Engineer: Which surface of the target does this binder cover?

Analyst: In the models, a patch of helices, strand residues and loops on a NIPSNAP protein from Roseobacteraceae. All structures and binding outcomes here are computed predictions, with no laboratory measurement behind them.

Engineer: The target sequence is: MISCTVRYEIDPDKLPEFEIYAKAWLHLVVKLGGIHHGYHMPHEGPNDIAYCHFSFASLADYEAYRAKMWDDPECLRAYEHAKATKCIRRYDRSFTKPMFNGATVDELGL

The starting minibinder, 70 residues long, is: SMSREELREGILRFARKNGFSEARAEELADALTGKEPDIMKLAVFALFAALNPEDQELSRGALELVEELQ

Predicted structure:
Amino acid sequence: MISCTVRYEIDPDKLPEFEIYAKAWLHLVVKLGGIHHGYHMPHEGPNDIAYCHFSFASLADYEAYRAKMWDDPECLRAYEHAKATKCIRRYDRSFTKPMFNGATVDELGL
Amino acid sequence: SMSREELREGILRFARKNGFSEARAEELADALTGKEPDIMKLAVFALFAALNPEDQELSRGALELVEELQ
């Protein structure tokens, strides 16, 4: 299993516009073969940093997802929305391997 | 403005930092800048790249190619 964390620098005056983008990607990641773990929006502290997390069973599944997104009209619309509204100022991606392949406390017998 | 070759190299670097294997990075670069560039994929790429300040020049290069192909 491989996980992706995206750190977004967003425009704090455009949180509703970012929520539209996030709702689209909650659906699109799953549609294209991934598992979405959700978005973490600013609440206290910095008002312009959000995170999301999603996973794929393998790097190959992640690459297949990326290949499919180039041809997906819903992905196009999501990126058009983000560019038009400028709700995202910057993002960074990090790829990690979930410890214990993402096993739960119950699955580990803890 | 970026040459076709400069655009291709930028796309390869972009693909690698976004978690593509070498084979998939080459496939993307060929689809965007090869003999028959895919205009839709190129437009999606340009929009995705435009979201980051450090990729703005690459995004502009891709959009210029879209304009040449239309």

Each variant changes the parent sequence, meaning the best binder so far. What does Val44→Trp do?

Analyst: Val44 sits in helix 3, with unknown contacts because the starting binder cannot be placed reliably on the target. The change is predicted to impair binding. Placement stays uncertain, so no contact explains why.

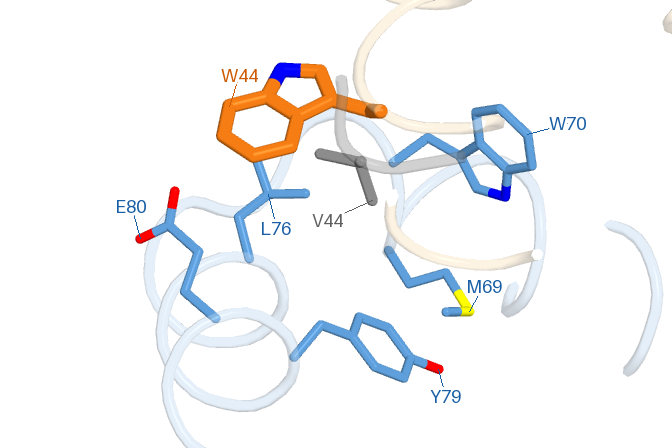
Val44→Trp, with the old side chain gray, the new one orange, and target Met69, Trp70, Leu76, Tyr79 and Glu80 blue. In every panel, a dashed line is a polar contact in that particular model; a bond that most other predictions lack is treated as absent in the text.

Engineer: And Phe45→Asp, next door?

Analyst: Phe45's partners are equally unknown. Aspartate is expected to hurt, again without a dependable binding arrangement to interpret.

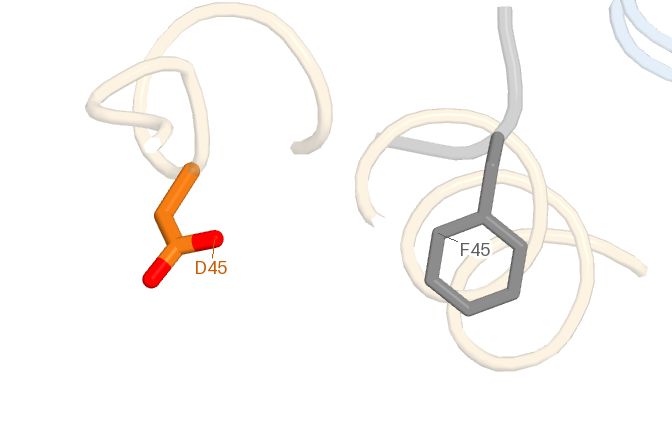
Phe45→Asp, with the old binder overlaid on the new pose and no target residue near enough to draw.

Engineer: What about Leu47→Ala, in the same helix?

Analyst: Leu47 has no assignable contacts either. This change is predicted to improve binding greatly, and the variant becomes the parent sequence. The binder now takes a well-defined position, with Ala47 against target Tyr79 and Glu80. A small side chain probably lets the helices approach where leucine was too bulky.

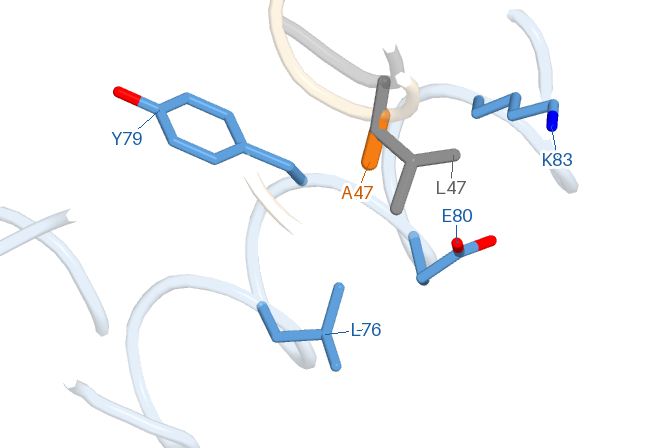
Leu47→Ala beside target Leu76, Tyr79, Glu80 and Lys83.

Engineer: How does Arg24→Ser fare?

Analyst: Arg24, in helix 2, lies against target Glu63 and forms a salt bridge with it. Serine is expected to help a great deal and is carried forward. It hydrogen-bonds to the same glutamate, suggesting that a short polar group fits here better than a long charged one.

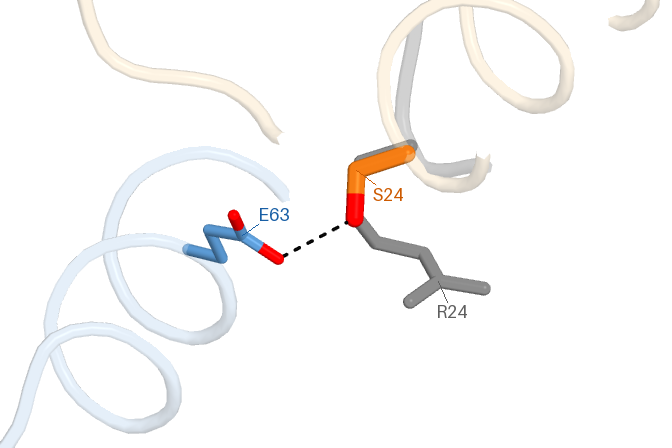
Arg24→Ser beside target Glu63.

Engineer: What happens with Ala43→Lys?

Analyst: Ala43, in helix 3, touches target Leu76. Predicted binding is about unchanged, so alanine stays. Lysine touches the same leucine, perhaps through its hydrocarbon stem while its charge points into water.

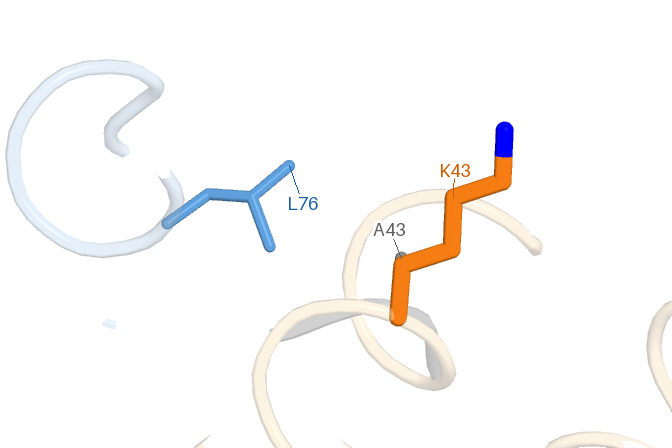
Ala43→Lys next to target Leu76.

Engineer: And Glu54→Thr, in helix 4?

Analyst: Glu54 makes a salt bridge with target Arg90. Replacing it is predicted to impair binding. Threonine holds no consistent contact, presumably because it lacks both the reach and the charge.

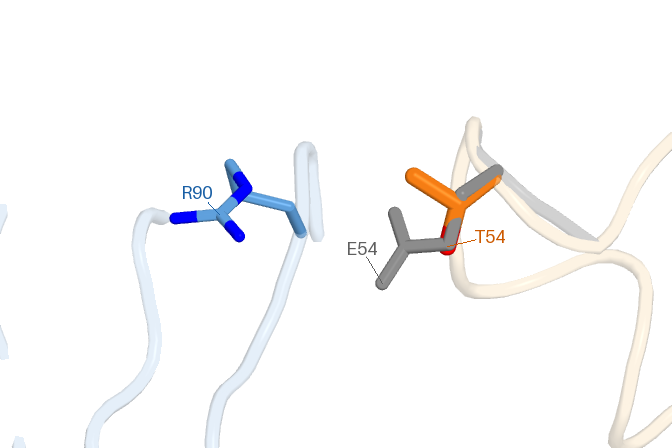
Glu54→Thr with target Arg90.

Engineer: What does Met40→Glu do?

Analyst: Met40, in helix 3, rests against target Asp71, Pro73 and Leu76. Glutamate is expected to hurt badly. It only grazes target Trp70, and binder Ala43 loses its contact with target Leu76. A carboxylate likely suits neither the nonpolar patch nor the aspartate beside it.

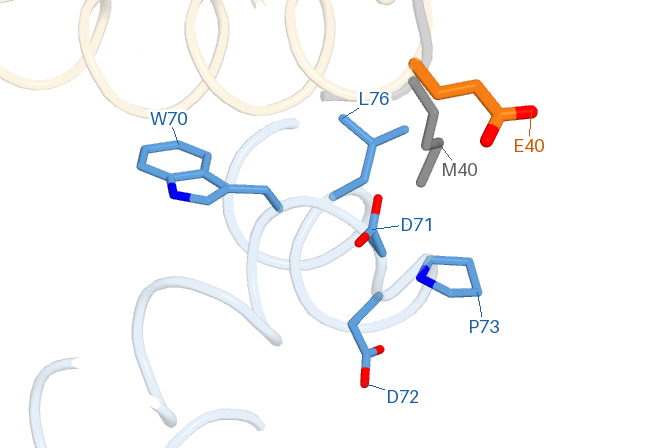
Met40→Glu among target Trp70, Asp71, Asp72, Pro73 and Leu76.

Engineer: How about Leu28→Tyr?

Analyst: Leu28 reaches from helix 2 to target Trp70. Tyrosine is predicted to impair binding severely. The binder no longer has a reliable placement, possibly because the larger ring cannot fit leucine's space.

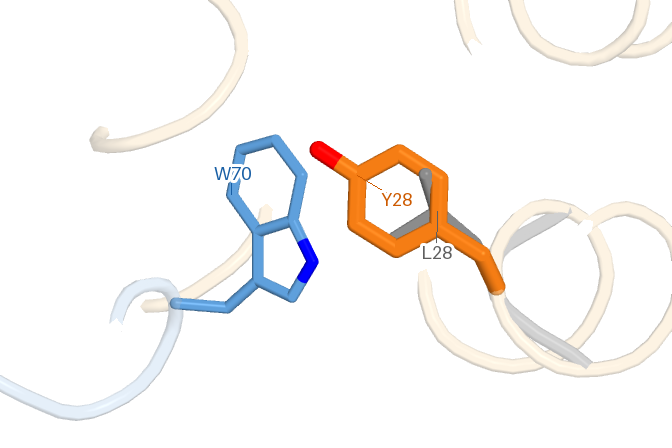
Leu28→Tyr, overlaid on the earlier pose, near target Trp70.

Engineer: And Pro53→Glu?

Analyst: Pro53, in helix 4, leans on target Arg90. The change is expected to hurt. Glutamate engages target Arg89 through packing, a salt bridge and a hydrogen bond between backbones, while binder Phe48 and Leu51 gain contacts with target Tyr91 and Ile88, respectively. But binder Asn18 loses its hydrogen bonds to target Tyr62 and Arg93, and binder Ser21 its backbone bond to target Glu63. Gains at one edge seem to cost more at the other.

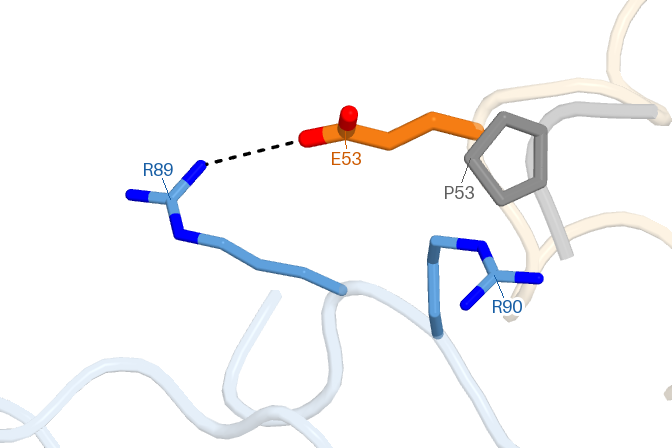
Pro53→Glu beside target Arg89 and Arg90.

Engineer: What comes of Phe20→Leu?

Analyst: Phe20, in the loop after helix 1, contacts target Arg66 and Trp70. Leucine is predicted to improve binding and joins the parent sequence. It keeps the Arg66 contact, and binder Lys41 now meets target Asp71. A more compact nonpolar side chain may let the surfaces settle together.

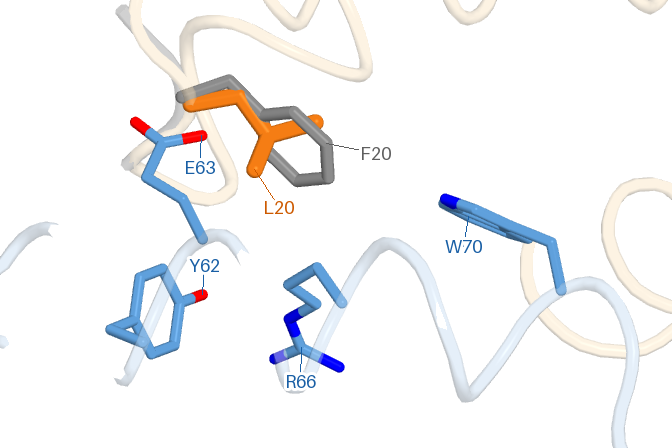
Phe20→Leu among target Tyr62, Glu63, Arg66 and Trp70.

Engineer: And Asn52→Trp?

Analyst: Asn52, in the loop after helix 3, sits against target Tyr91 and hydrogen-bonds to its backbone. Tryptophan is expected to hurt greatly. The binder's position becomes uncertain; plausibly, the big ring cannot reproduce the small amide's bond.

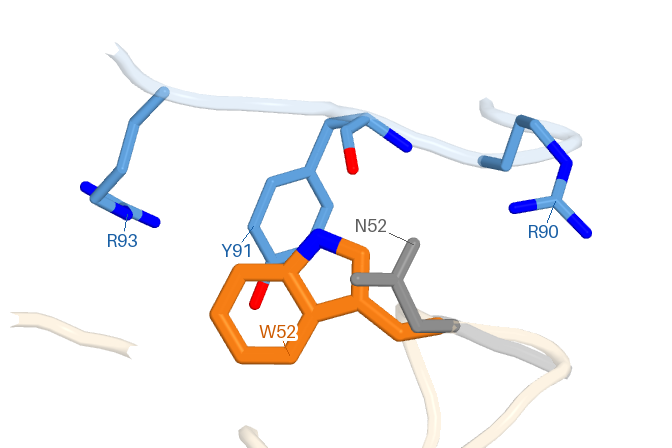
Asn52→Trp, overlaid on the earlier pose, with target Arg90, Tyr91 and Arg93.

Engineer: What about Asn18→Val, in helix 1?

Analyst: Asn18 makes a backbone hydrogen bond to target Tyr62 and also bonds to target Arg93. Valine is predicted to impair binding sharply. It has no lasting contact, binder Ser21 loses a hydrogen bond to target Glu63, and binder Met40 leaves target Pro73 and Leu76. Asparagine's polar bonds probably help align the whole binder.

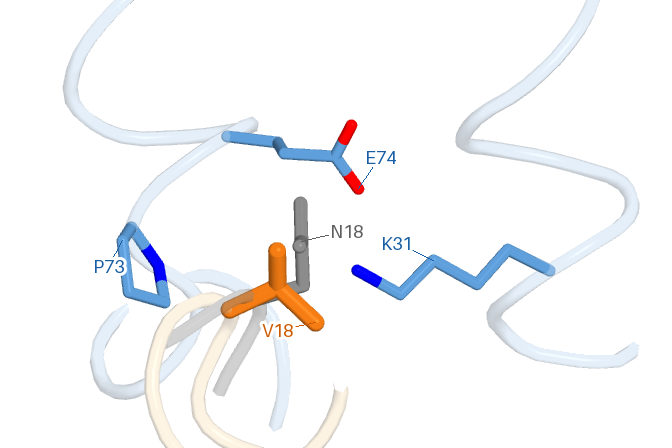
Asn18→Val, with the old binder overlaid on the new pose, near target Lys31, Pro73 and Glu74.

Engineer: How does Leu51→Asn do?

Analyst: Leu51, in helix 3, nestles among target Tyr21, Tyr79, Ala82, Lys83 and Tyr91. This change is expected to hurt severely. No trustworthy placement remains, likely because a polar amide, although similar in size, suits that largely nonpolar pocket poorly.

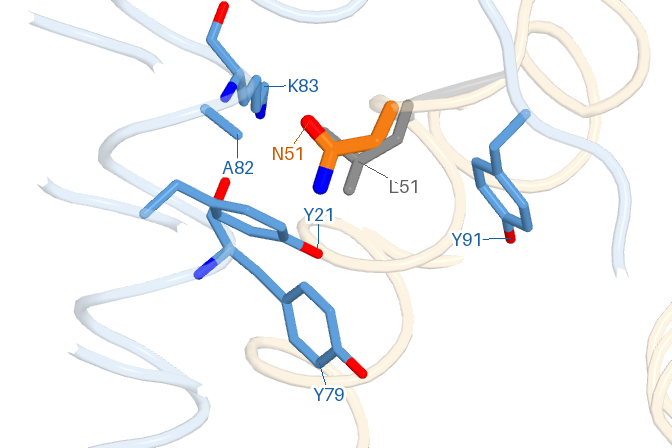
Leu51→Asn, overlaid on the earlier pose, among target Tyr21, Tyr79, Ala82, Lys83 and Tyr91.

Engineer: And Leu20→Glu?

Analyst: The loop's Leu20 touches target Arg66. Glutamate is predicted to impair binding greatly. It finds no stable partner despite its complementary charge, and binder Ser21 and Ser24 lose hydrogen bonds to target Glu63. Lost nonpolar packing and repulsion from Glu63 could both contribute.

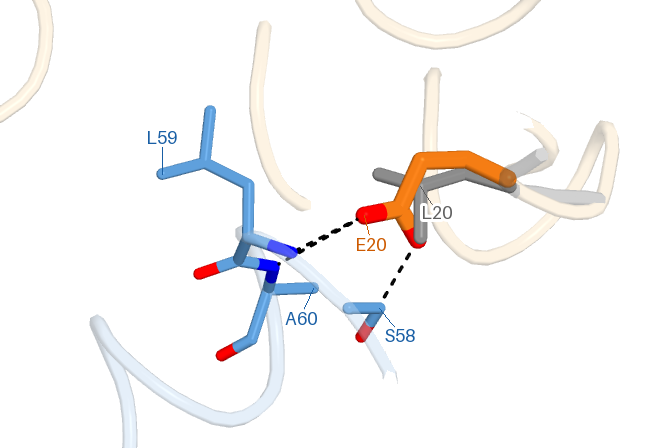
Leu20→Glu, with the old binder overlaid on the new pose, near target Ser58, Leu59 and Ala60.

Engineer: What does Asn52→Leu do?

Analyst: It replaces the amide bonded to the backbone of target Tyr91, and is expected to hurt badly. Leucine lies against target Arg90 and Tyr91, but binder Met40 loses target Pro73 and binder Leu51 loses target Lys83. Packing apparently cannot substitute for that hydrogen bond.

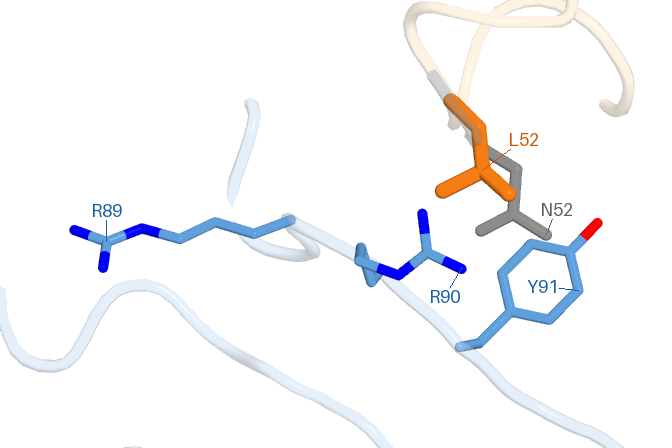
Asn52→Leu beside target Arg89, Arg90 and Tyr91.

Engineer: And Leu20→Trp?

Analyst: Compared with leucine resting on target Arg66, tryptophan is predicted to impair binding severely. It contacts target Arg66 and Trp70, and binder Phe48 reaches target Arg93, yet binder Asn18 loses both hydrogen bonds and binder Ser21 its backbone bond. The bulk probably pushes these neighbours out of position.

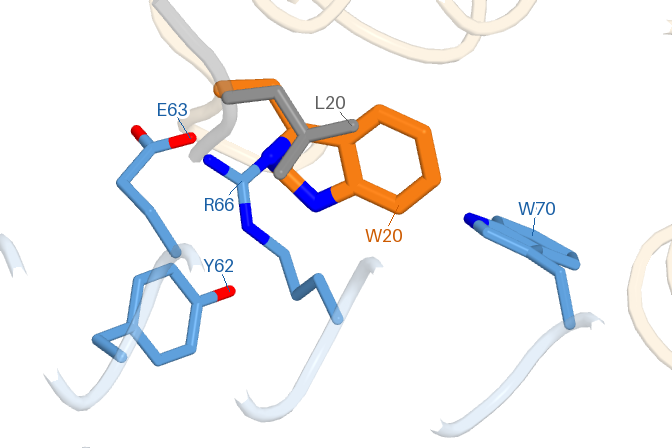
Leu20→Trp among target Tyr62, Glu63, Arg66 and Trp70.

Engineer: How about Phe48→Glu?

Analyst: Phe48, in helix 3, contacts target Arg66, Met69, Trp70, Tyr79 and Tyr91. Glutamate is expected to help and is kept. It forms salt bridges with target Arg66 and Arg93, hydrogen-bonds to Trp70 and still touches Tyr79. Binder Leu20 and Ser24 gain packing against target Glu63, and target Trp70 gains binder Leu20 while losing binder Phe45. With two arginines within reach, matching charge seems worth more than aromatic packing.

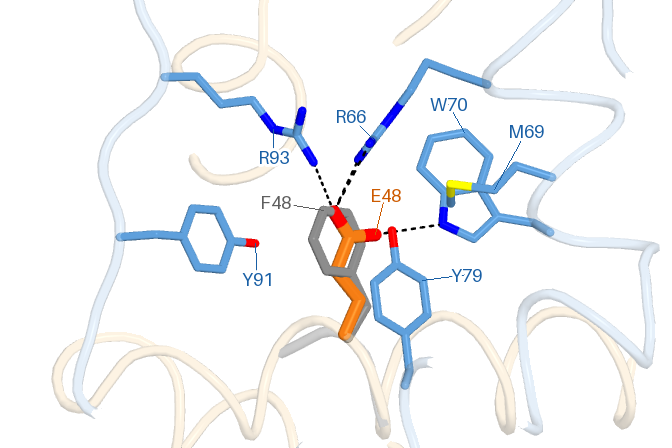
Phe48→Glu among target Arg66, Met69, Trp70, Tyr79, Tyr91 and Arg93.

Engineer: Which design is best overall?

Analyst: The one combining Leu47→Ala, Arg24→Ser, Phe20→Leu and Phe48→Glu, which together are predicted to improve binding greatly over the start. Its sequence is: SMSREELREGILRFARKNGLSEASAEELADALTGKEPDIMKLAVFAAEAALNPEDQELSRGALELVEELQ

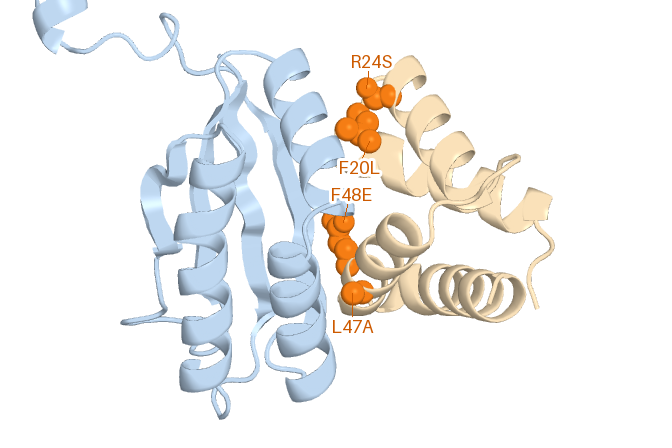
The final complex, with the target pale blue, the binder pale orange and side chains that differ from the start as orange spheres.

Engineer: So what does this target want from a binder?

Analyst: Along helix 3, the predictions favor a small residue at 47 facing target Tyr79 and Glu80, and an acid at 48 for target Arg66 and Arg93. They favor nonpolar side chains to either side: methionine at 40 against target Pro73 and Leu76, and leucine at 51 in the tyrosine-lined pocket. Elsewhere, leucine's moderate size suits 20 and 28, near target Trp70.

The favored polar contacts are serine at 24 for target Glu63, asparagine at 18 for target Tyr62 and Arg93, asparagine at 52 for the backbone of target Tyr91, and glutamate at 54 for target Arg90. Position 43 tolerates alanine or lysine.

The predictions argue against large rings at 20, 28 and 52, acids at 20, 40 and 53, a polar amide at 51, and nonpolar replacements for either asparagine. Tryptophan at 44 and aspartate at 45 are also disfavored, though only assessed in the starting binder. Extra local contacts are not expected to help when they cost the hydrogen bonds around binder Asn18 and Ser21.